Fitting a helical minibinder to ribonuclease P protein subunit p14

The surface this binder covered was made of helices, the edge of a neighboring sheet, and nearby loops, with greasy side chains lying among exposed backbone groups. It belonged to ribonuclease P protein subunit p14 from Syngnathus, and the sequence used may be just one domain of that protein. The binder had 91 residues and three helices. All the structures and binding effects described here were computed, and none was measured.

Target sequence: MNPESTDEPIVYRSVVLKDVAPYQYMKVCLVLEDKSTKVSEVDLKYFIISGLKSLHGEVGAALHFDVFKYDEDTLTAFLRVSKSGLVKLWSSLTLLGFYNNQCCAFRVLQVSPFLLSLTGNSRELELD

Starting binder: GRSRAELLAELKRMYRRRAERRVREAAEILRRQQREEAERGGSPEEVEREAEAAYRELLATAREALPVLFPQLEGLSAEEIRRRIAGFRSQ

A model of the two together, with the target as the first chain:
């Protein structure tokens, strides 16, 4: 191992990549009081949009995010959002507490600027 | 029983407590993910600094959002407030 100061070249590259990365990826799970409740991908997206709008106004409603993978059986979703929008999205997921008058919670499982880091198994995150 | 105003105040306290807990959990998730990345060539000190900054930003954002949320609860009946309190306790 060449001791070219791991502080300068490695840290610089990591910081630069994070600063210019356009997106953040989140793996989240919606936990509902009634486990028999069905939530489609469309329902999930509108629920999150409603939280963004109610908590952050028109800036929140304009926040673009994608649900690019969703398992309706486990209510596990993979979200993509701009780096600048991560905190608004995350805070909205944190404060959303009721879905159709039943108690809920979003559990944020992973957050990363790199899609493949969201799981230990890259096959779980197959893209089209 | 308890008046609607007392129940509403309790529900608001539960929202605050949950928000603070979840923001702490978010900081831990971010710290863990950044440490895994740092082990591949990053800086542990930068990981801690980034995690602390994210915690502060998430906490501040949640605190700004709670006053926007609370008026939306004012229209709830005492019965609906009781149900929500029970839902928080079951979670």
């Amino acid at each position: 191992m060449n001791p070219e100061s791991t502080d300068e070249p490695i840290v610089y590259r990591s910081v630069v990549l994070k600063d210019v990365a356009p997106y953040q990826y989140m793996k989240v799970c919606l936990v509902l009081e009634d486990k028999s409740t069905k939530v489609s991908e469309v329902d999930l997206k509108y629920f999150i949009i409603s939280g963004l709008k109610s908590l952050h106004g028109e800036v929140g409603a304009a926040l673009h995010f994608d649900v690019f993978k969703y398992d309706e059986d486990t209510l596990t979703a993979f979200l993509r959002v701009s780096k600048s929008g991560l905190v608004k999205l995350w805070s909205s997921l944190t404060l959303l507490g009721f879905y159709n008058n039943q108690c809920c919670a979003f559990r944020v499982l992973q957050v990363s600027p790199f899609l493949l880091s969201l799981t230990g198994n890259s096959r779980e995150l197959e893209l089209d | 029983g308890r008046s609607r105003a007392e129940l509403l105040a309790e529900l608001k306290r539960m929202y605050r407590r949950r928000a603070e807990r979840r923001v702490r959990e978010a900081a831990e998730i971010l710290r863990r993910q950044q440490r895994e990345e740092a082990e591949r060539g990053g800086s542990p000190e930068e990981v801690e600094r980034e995690a602390e900054a994210a915690y502060r930003e998430l906490l501040a954002t949640a605190r700004e959002a709670l006053p926007v949320l609370f008026p939306q609860l004012e229209g709830l009946s005492a019965e609906e407030i009781r149900r929500r309190i029970a839902g928080f306790r079951s979670q």

In the starting model, the binder's first helix ran past the target's Trp90, Thr94 and Val108. The second lay against Leu55, Val87 and Ser91, and the third reached Phe98. A script chose the swaps, making each candidate from the running best, against which it was then compared. Swapped residues always belong to the binder.

The first candidate changed arginine 17 to glutamate, at a first-helix position with no steady target contact. Predicted affinity was higher, and this became the running best. Glu17 made no steady contact either, so the contacts did not explain the gain.

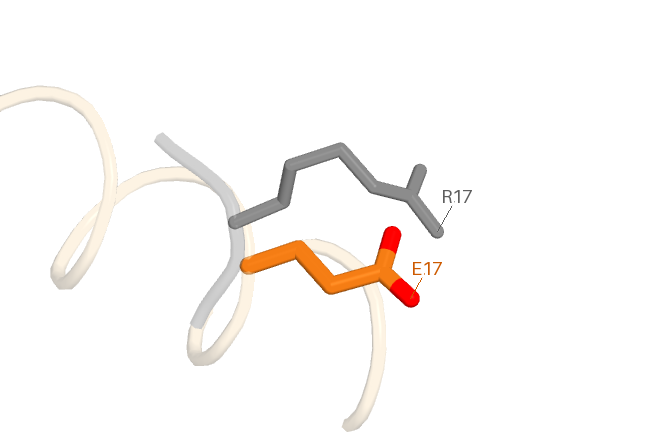
Arginine 17 to glutamate, with the old side chain gray and the new one orange; target residues, blue in these close-ups, are too distant to appear. Dashes in these pictures mark polar contacts in a single prediction; the text counts only contacts that most of the models share.

Next came threonine 61 to aspartate, in the second helix, where threonine rested on the target's Val87 and Ser91. The result was a large predicted loss. Asp61 kept both contacts and even added a hydrogen bond to Ser91. That bond probably could not repay the cost of drawing a charge out of water and placing it beside a valine.

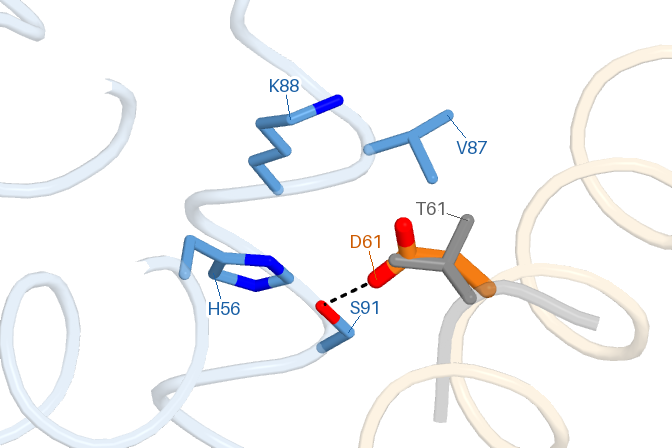
Threonine 61 to aspartate, with the target's His56, Val87, Lys88 and Ser91.

Arginine 18 to leucine replaced a first-helix side chain that hydrogen-bonded to the target's backbone at Leu96 and Cys104. The swap was predicted to diminish binding sharply. Leu18 found no steady contact, presumably because it lacked both arginine's reach and its hydrogen-bond donors.

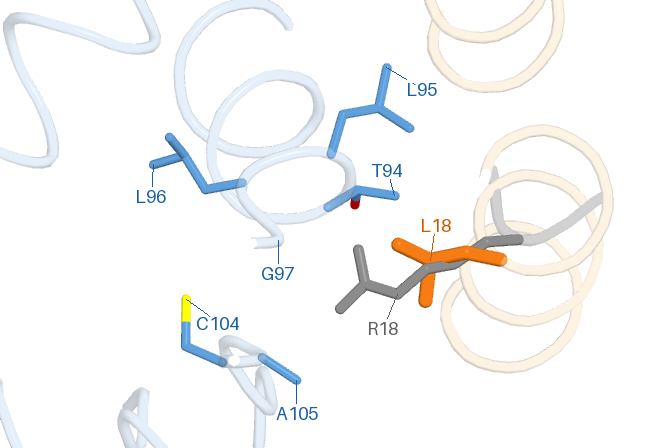
Arginine 18 to leucine, near the target's Leu96, Cys104 and Ala105.

Glutamine 72 to methionine altered a second-helix residue that touched the target's Ser54 and hydrogen-bonded to its backbone. Predicted affinity was far lower. Met72 had no steady partner, and the binder's Phe88 and Gln91 also lost packing against the target. The glutamine amide may have been a tether that helped seat the whole binder.

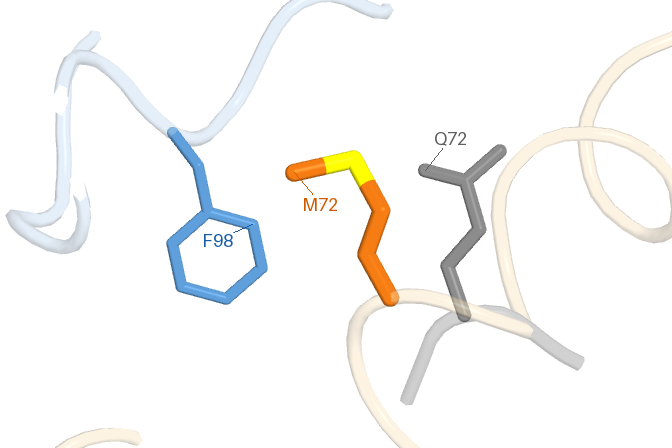
Glutamine 72 to methionine, with the old binder laid onto the new pose and the target's Phe98 drawn.

One candidate combined arginine 40 to lysine, leucine 58 to lysine and arginine 84 to tyrosine. Arg40 had no steady contact, Leu58 lay on the target's Val87 and Trp90, and Arg84 leaned on its Phe98. Together they brought a heavy predicted loss, and the binder could not be placed reliably. A lysine charge on that greasy patch was a plausible culprit, but no swap was tested alone.

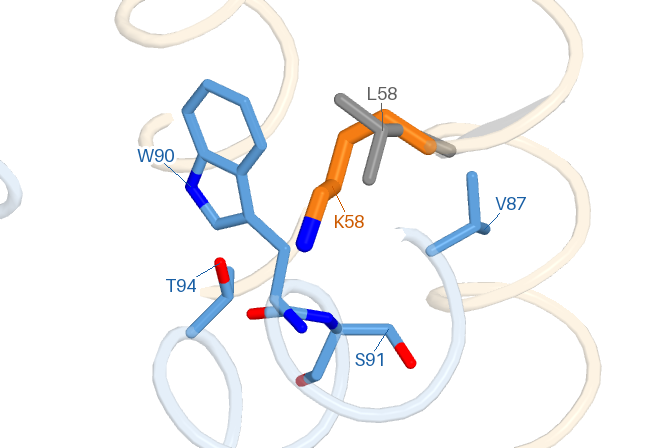
Leucine 58 to lysine, laid onto the earlier pose beside the target's Val87, Trp90, Ser91 and Thr94.

Another joined glutamine 33 to tyrosine, leucine 58 to isoleucine and glycine 87 to valine. Gln33 touched the target's Gln110, Leu58 sat on Val87 and Trp90, and Gly87 grazed Glu33 and Cys103. Predicted affinity fell steeply, and the modelled position was too uncertain to read contacts from. Isoleucine and valine both branch near the backbone and can be awkward in a helix, though blame could not be assigned.

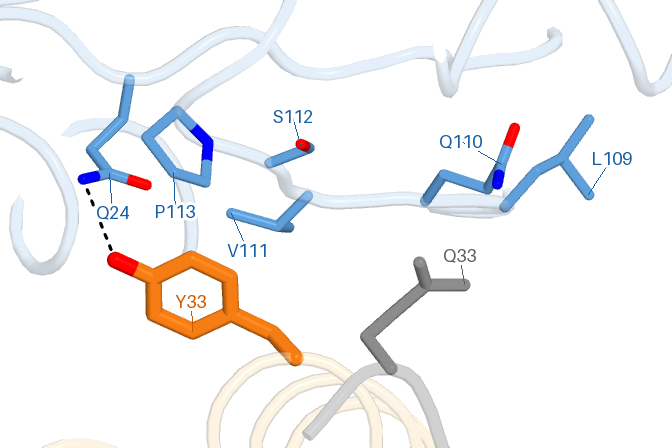
Glutamine 33 to tyrosine, near the target's Gln24, Gln110, Ser112 and Pro113.

Isoleucine 29 to histidine changed a first-helix residue nestled against the target's Trp90 and Val108. This was predicted to diminish binding greatly. His29 instead touched Leu109 and hydrogen-bonded to its backbone, apparently a poor trade for hydrophobic packing on the tryptophan and valine.

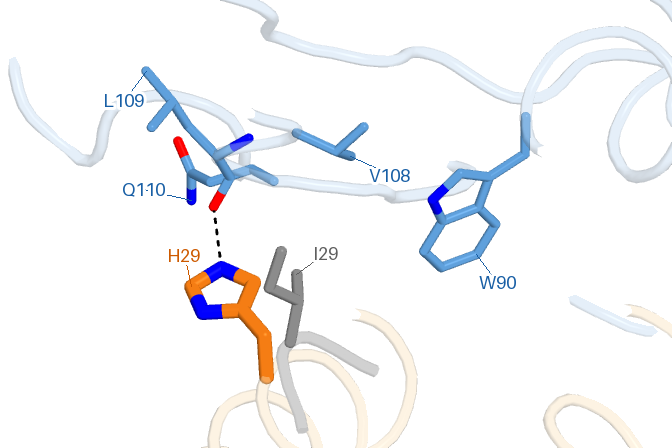
Isoleucine 29 to histidine, with the target's Trp90, Val108, Leu109 and Gln110.

In the second helix, glutamate 57 to methionine replaced a side chain lying against the target's Val87. A large predicted loss followed. Met57 still touched Val87, and the contacts offered no explanation.

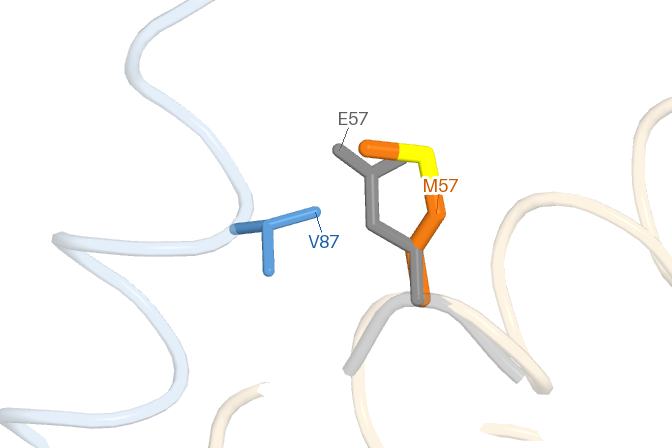
Glutamate 57 to methionine, beside the target's Val87.

Glutamine 33 to tyrosine was then tried with phenylalanine 88 to methionine and glutamine 91 to leucine. Gln33 touched the target's Gln110, and Phe88 its Phe98 and Cys103. Gln91, at the binder's tip, lay on Cys103 and hydrogen-bonded to the Cys104 backbone. The combination was predicted to boost binding and became the running best.

The binder shifted, with Tyr33 settling on the target's Ser112 and Pro113, while Met88 only brushed the surface. Leu91 spread across the target's Val31, Leu32, Glu33, Cys103 and Cys104. The binder's Glu25 gained a salt bridge to Arg107, while its Arg18 lost the bond to Leu96. Broader nonpolar packing may have helped, but no single swap could take the credit.

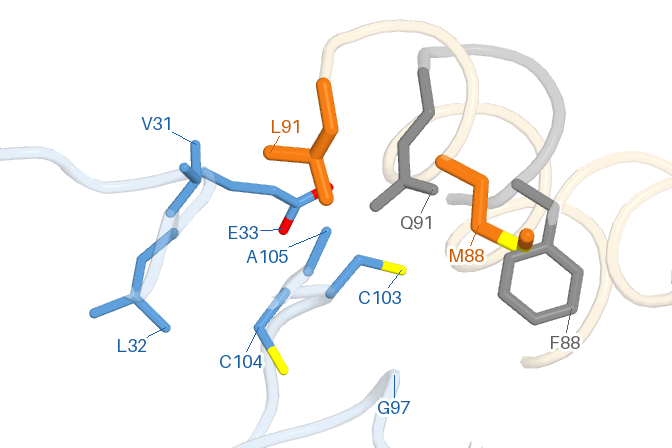
Glutamine 91 to leucine and phenylalanine 88 to methionine, near the target's Val31, Leu32, Glu33, Cys103 and Cys104.

Arginine 40 to glycine removed a first-helix side chain that now lay on the target's Phe114 and hydrogen-bonded to Ser117. Predicted affinity was much lower. Gly40 kept neither contact, and its flexibility may also have loosened the helix.

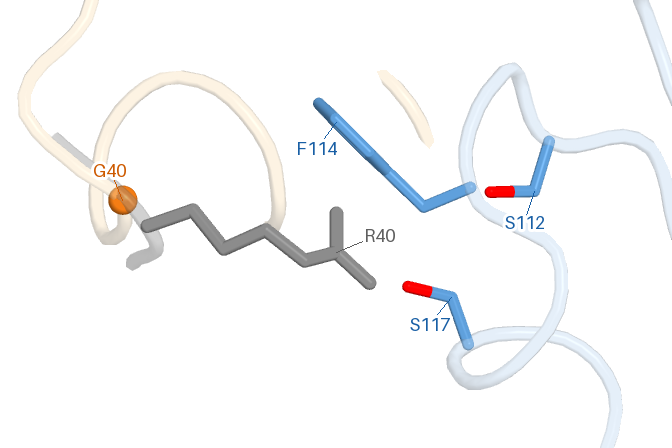
Arginine 40 to glycine, with the target's Ser112, Phe114 and Ser117.

Isoleucine 29 to alanine trimmed a residue that by now touched the target's Trp90 and the strand from Val108 to Val111. The predicted loss was large. Ala29 held no steady contact, and the binder's Glu25, Arg32 and Glu37 lost interactions too. As with histidine, giving up the packing on Trp90 and Val108 seemed costly.

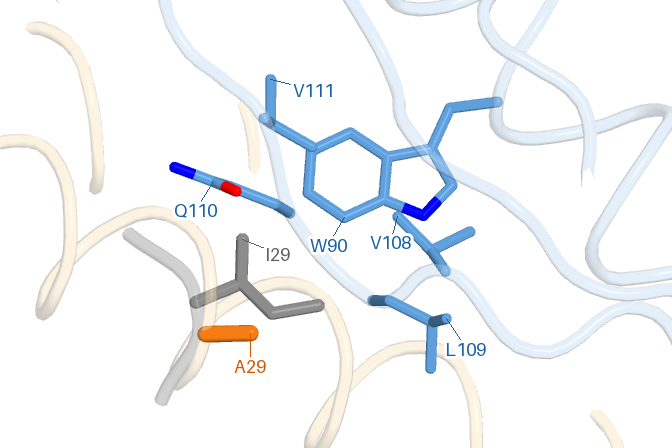
Isoleucine 29 to alanine, facing the target's Trp90 and Val108 through Val111.

Glutamate 25 to leucine changed the first-helix residue paired with the target's Arg107. It was predicted to diminish binding. Leu25 touched the target's Leu127 instead, which apparently did not make up for the salt bridge and for packing lost farther along the helix.

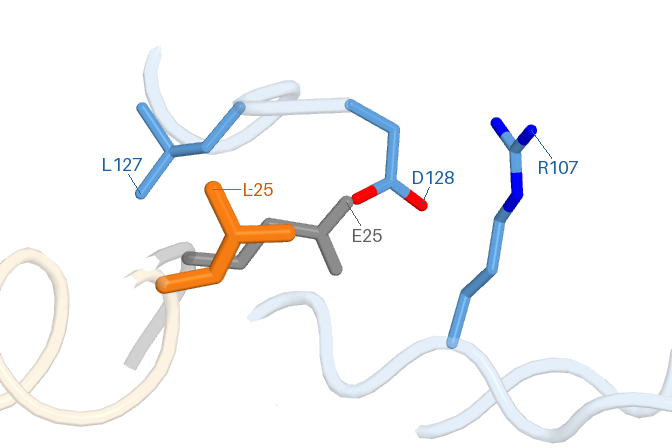
Glutamate 25 to leucine, with the target's Arg107, Leu127 and Asp128.

Three first-helix swaps came together: arginine 22 to lysine, glutamate 25 to isoleucine and tyrosine 33 to glutamate. Arg22 rested on the target's Thr94, close to the like charge of Arg107. Glu25 paired with that arginine, and Tyr33 covered Ser112 and Pro113. Predicted affinity dropped a long way.

The binder took a different pose, with Lys22 bonding to the target's backbone at Leu93 and Thr94, Ile25 on Cys103, and Glu33 on Lys35. Losing the salt bridge and the tyrosine together may have unseated the helix, though the effects could not be separated.

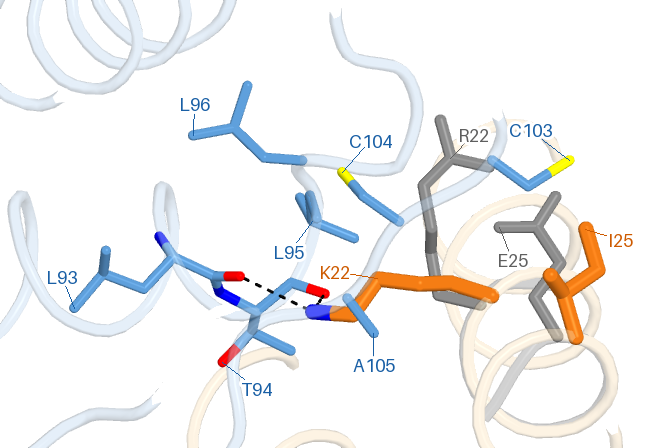
Arginine 22 to lysine and glutamate 25 to isoleucine, with the old binder laid onto the new pose near the target's Leu93, Thr94 and Cys103.

In the third helix, arginine 84 to isoleucine replaced a side chain spanning the target's Phe98 and Cys103. The model gave a large predicted loss. Ile84 kept only Phe98, perhaps being too short to cover both, and it lacked the positive charge that can interact well with an aromatic ring.

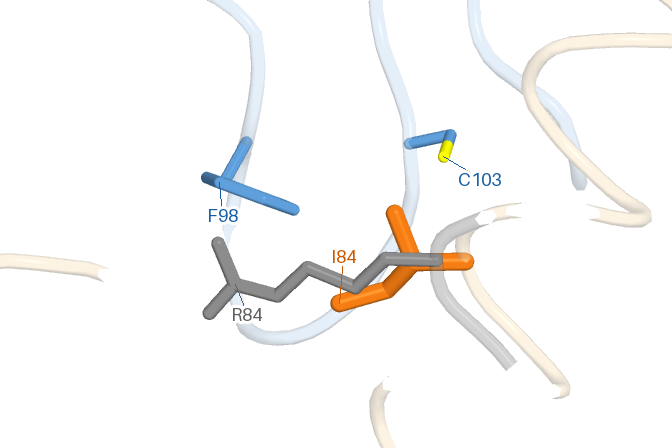
Arginine 84 to isoleucine, with the target's Phe98 and Cys103.

Glutamate 25 to glutamine kept the size of the residue paired with the target's Arg107 while removing its charge. Predicted affinity was lower. Gln25 made no steady contact. Taken with the leucine result, this suggested that the negative charge itself mattered.

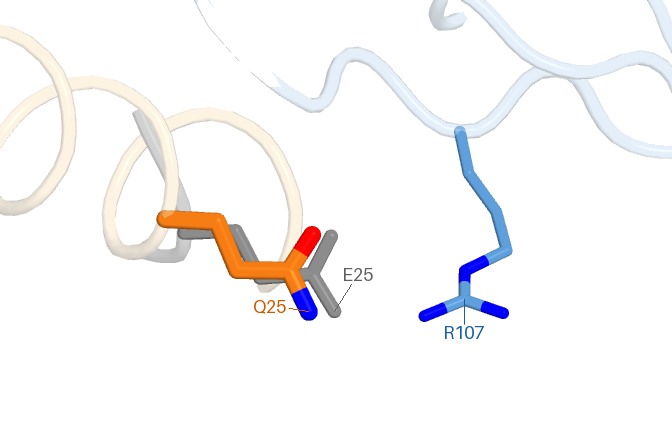
Glutamate 25 to glutamine, beside the target's Arg107.

Alanine 62 to valine enlarged a second-helix residue that had no steady target contact. It brought a predicted gain and became the running best. Val62 reached the target's Ser91, Thr94 and Leu95, while the binder's Thr61, Leu66 and Val68 gained contacts with Val87, Leu95 and Leu55, respectively. The two extra methyl groups probably filled a gap and seated the helix more snugly.

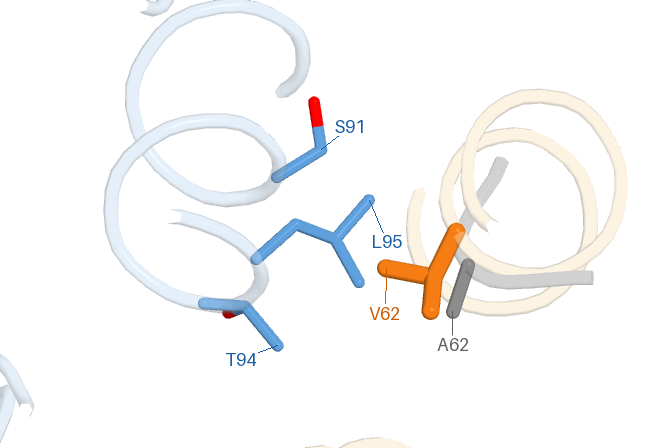
Alanine 62 to valine, with the target's Ser91, Thr94 and Leu95.

Leucine 91 to isoleucine reshaped the binder's tip, which lay on the target's Val31, Leu32, Glu33, Cys103 and Cys104. Predicted affinity was essentially unchanged, and leucine stayed. Ile91 kept all but Leu32, suggesting that the patch accepted either hydrophobic shape.

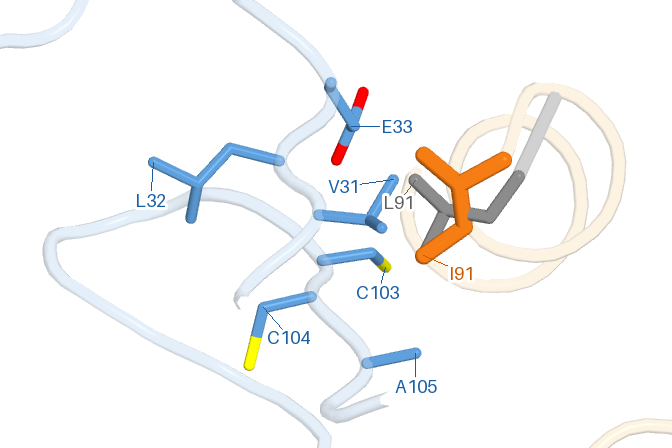
Leucine 91 to isoleucine, near the target's Val31, Leu32, Glu33, Cys103 and Cys104.

Alanine 78 to proline changed a third-helix position with no steady target contact. Predicted binding held about level, so the running best stood. Pro78 also stayed clear of the target, and probably sat early enough in its helix for a proline to be tolerated.

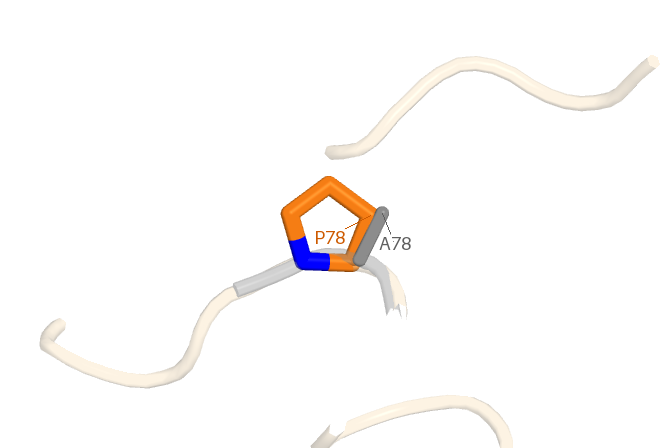
Alanine 78 to proline, with no target residue near enough to draw.

The overall best was the candidate that introduced Val62, which also carried Glu17, Tyr33, Met88 and Leu91. Its predicted affinity was far higher than the starting binder's, and its interface was modelled with confidence.

Final binder: GRSRAELLAELKRMYRERAERRVREAAEILRRYQREEAERGGSPEEVEREAEAAYRELLATVREALPVLFPQLEGLSAEEIRRRIAGMRSL

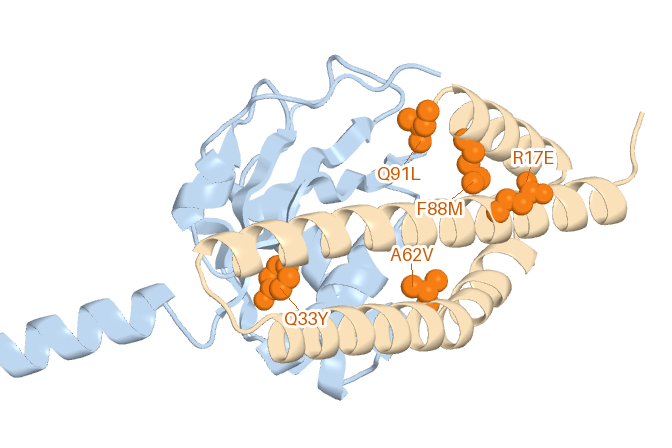
The final complex, with the target pale blue, the binder pale orange, and side chains that differ from the start as orange spheres.

The predictions favored a hydrophobic center, with the binder's Ile29 on the target's Trp90 and Val108, and its Val62 against Ser91, Thr94 and Leu95. Leu58 lay on Val87 and Trp90, though it was only ever changed alongside other residues. Tyrosine at binder position 33 and leucine or isoleucine at 91 appeared to extend that packing, with support coming from a combined change.

Around the center, the predictions favored long polar side chains in the binder: Arg18 for the target's Cys104 backbone, Arg40 for Phe114 and Ser117, Gln72 for Ser54, and Arg84 for Phe98 and Cys103. They also preferred glutamate at 17, 25 and 57, although the salt bridge from 25 to Arg107 was not a steady feature of the final model. They argued against putting aspartate at 61, making 29 small or polar, and trading those polar contacts for greasy side chains. At both 29 and 61, a new hydrogen bond came with lower predicted affinity, so such a bond alone was a poor reason to keep a swap.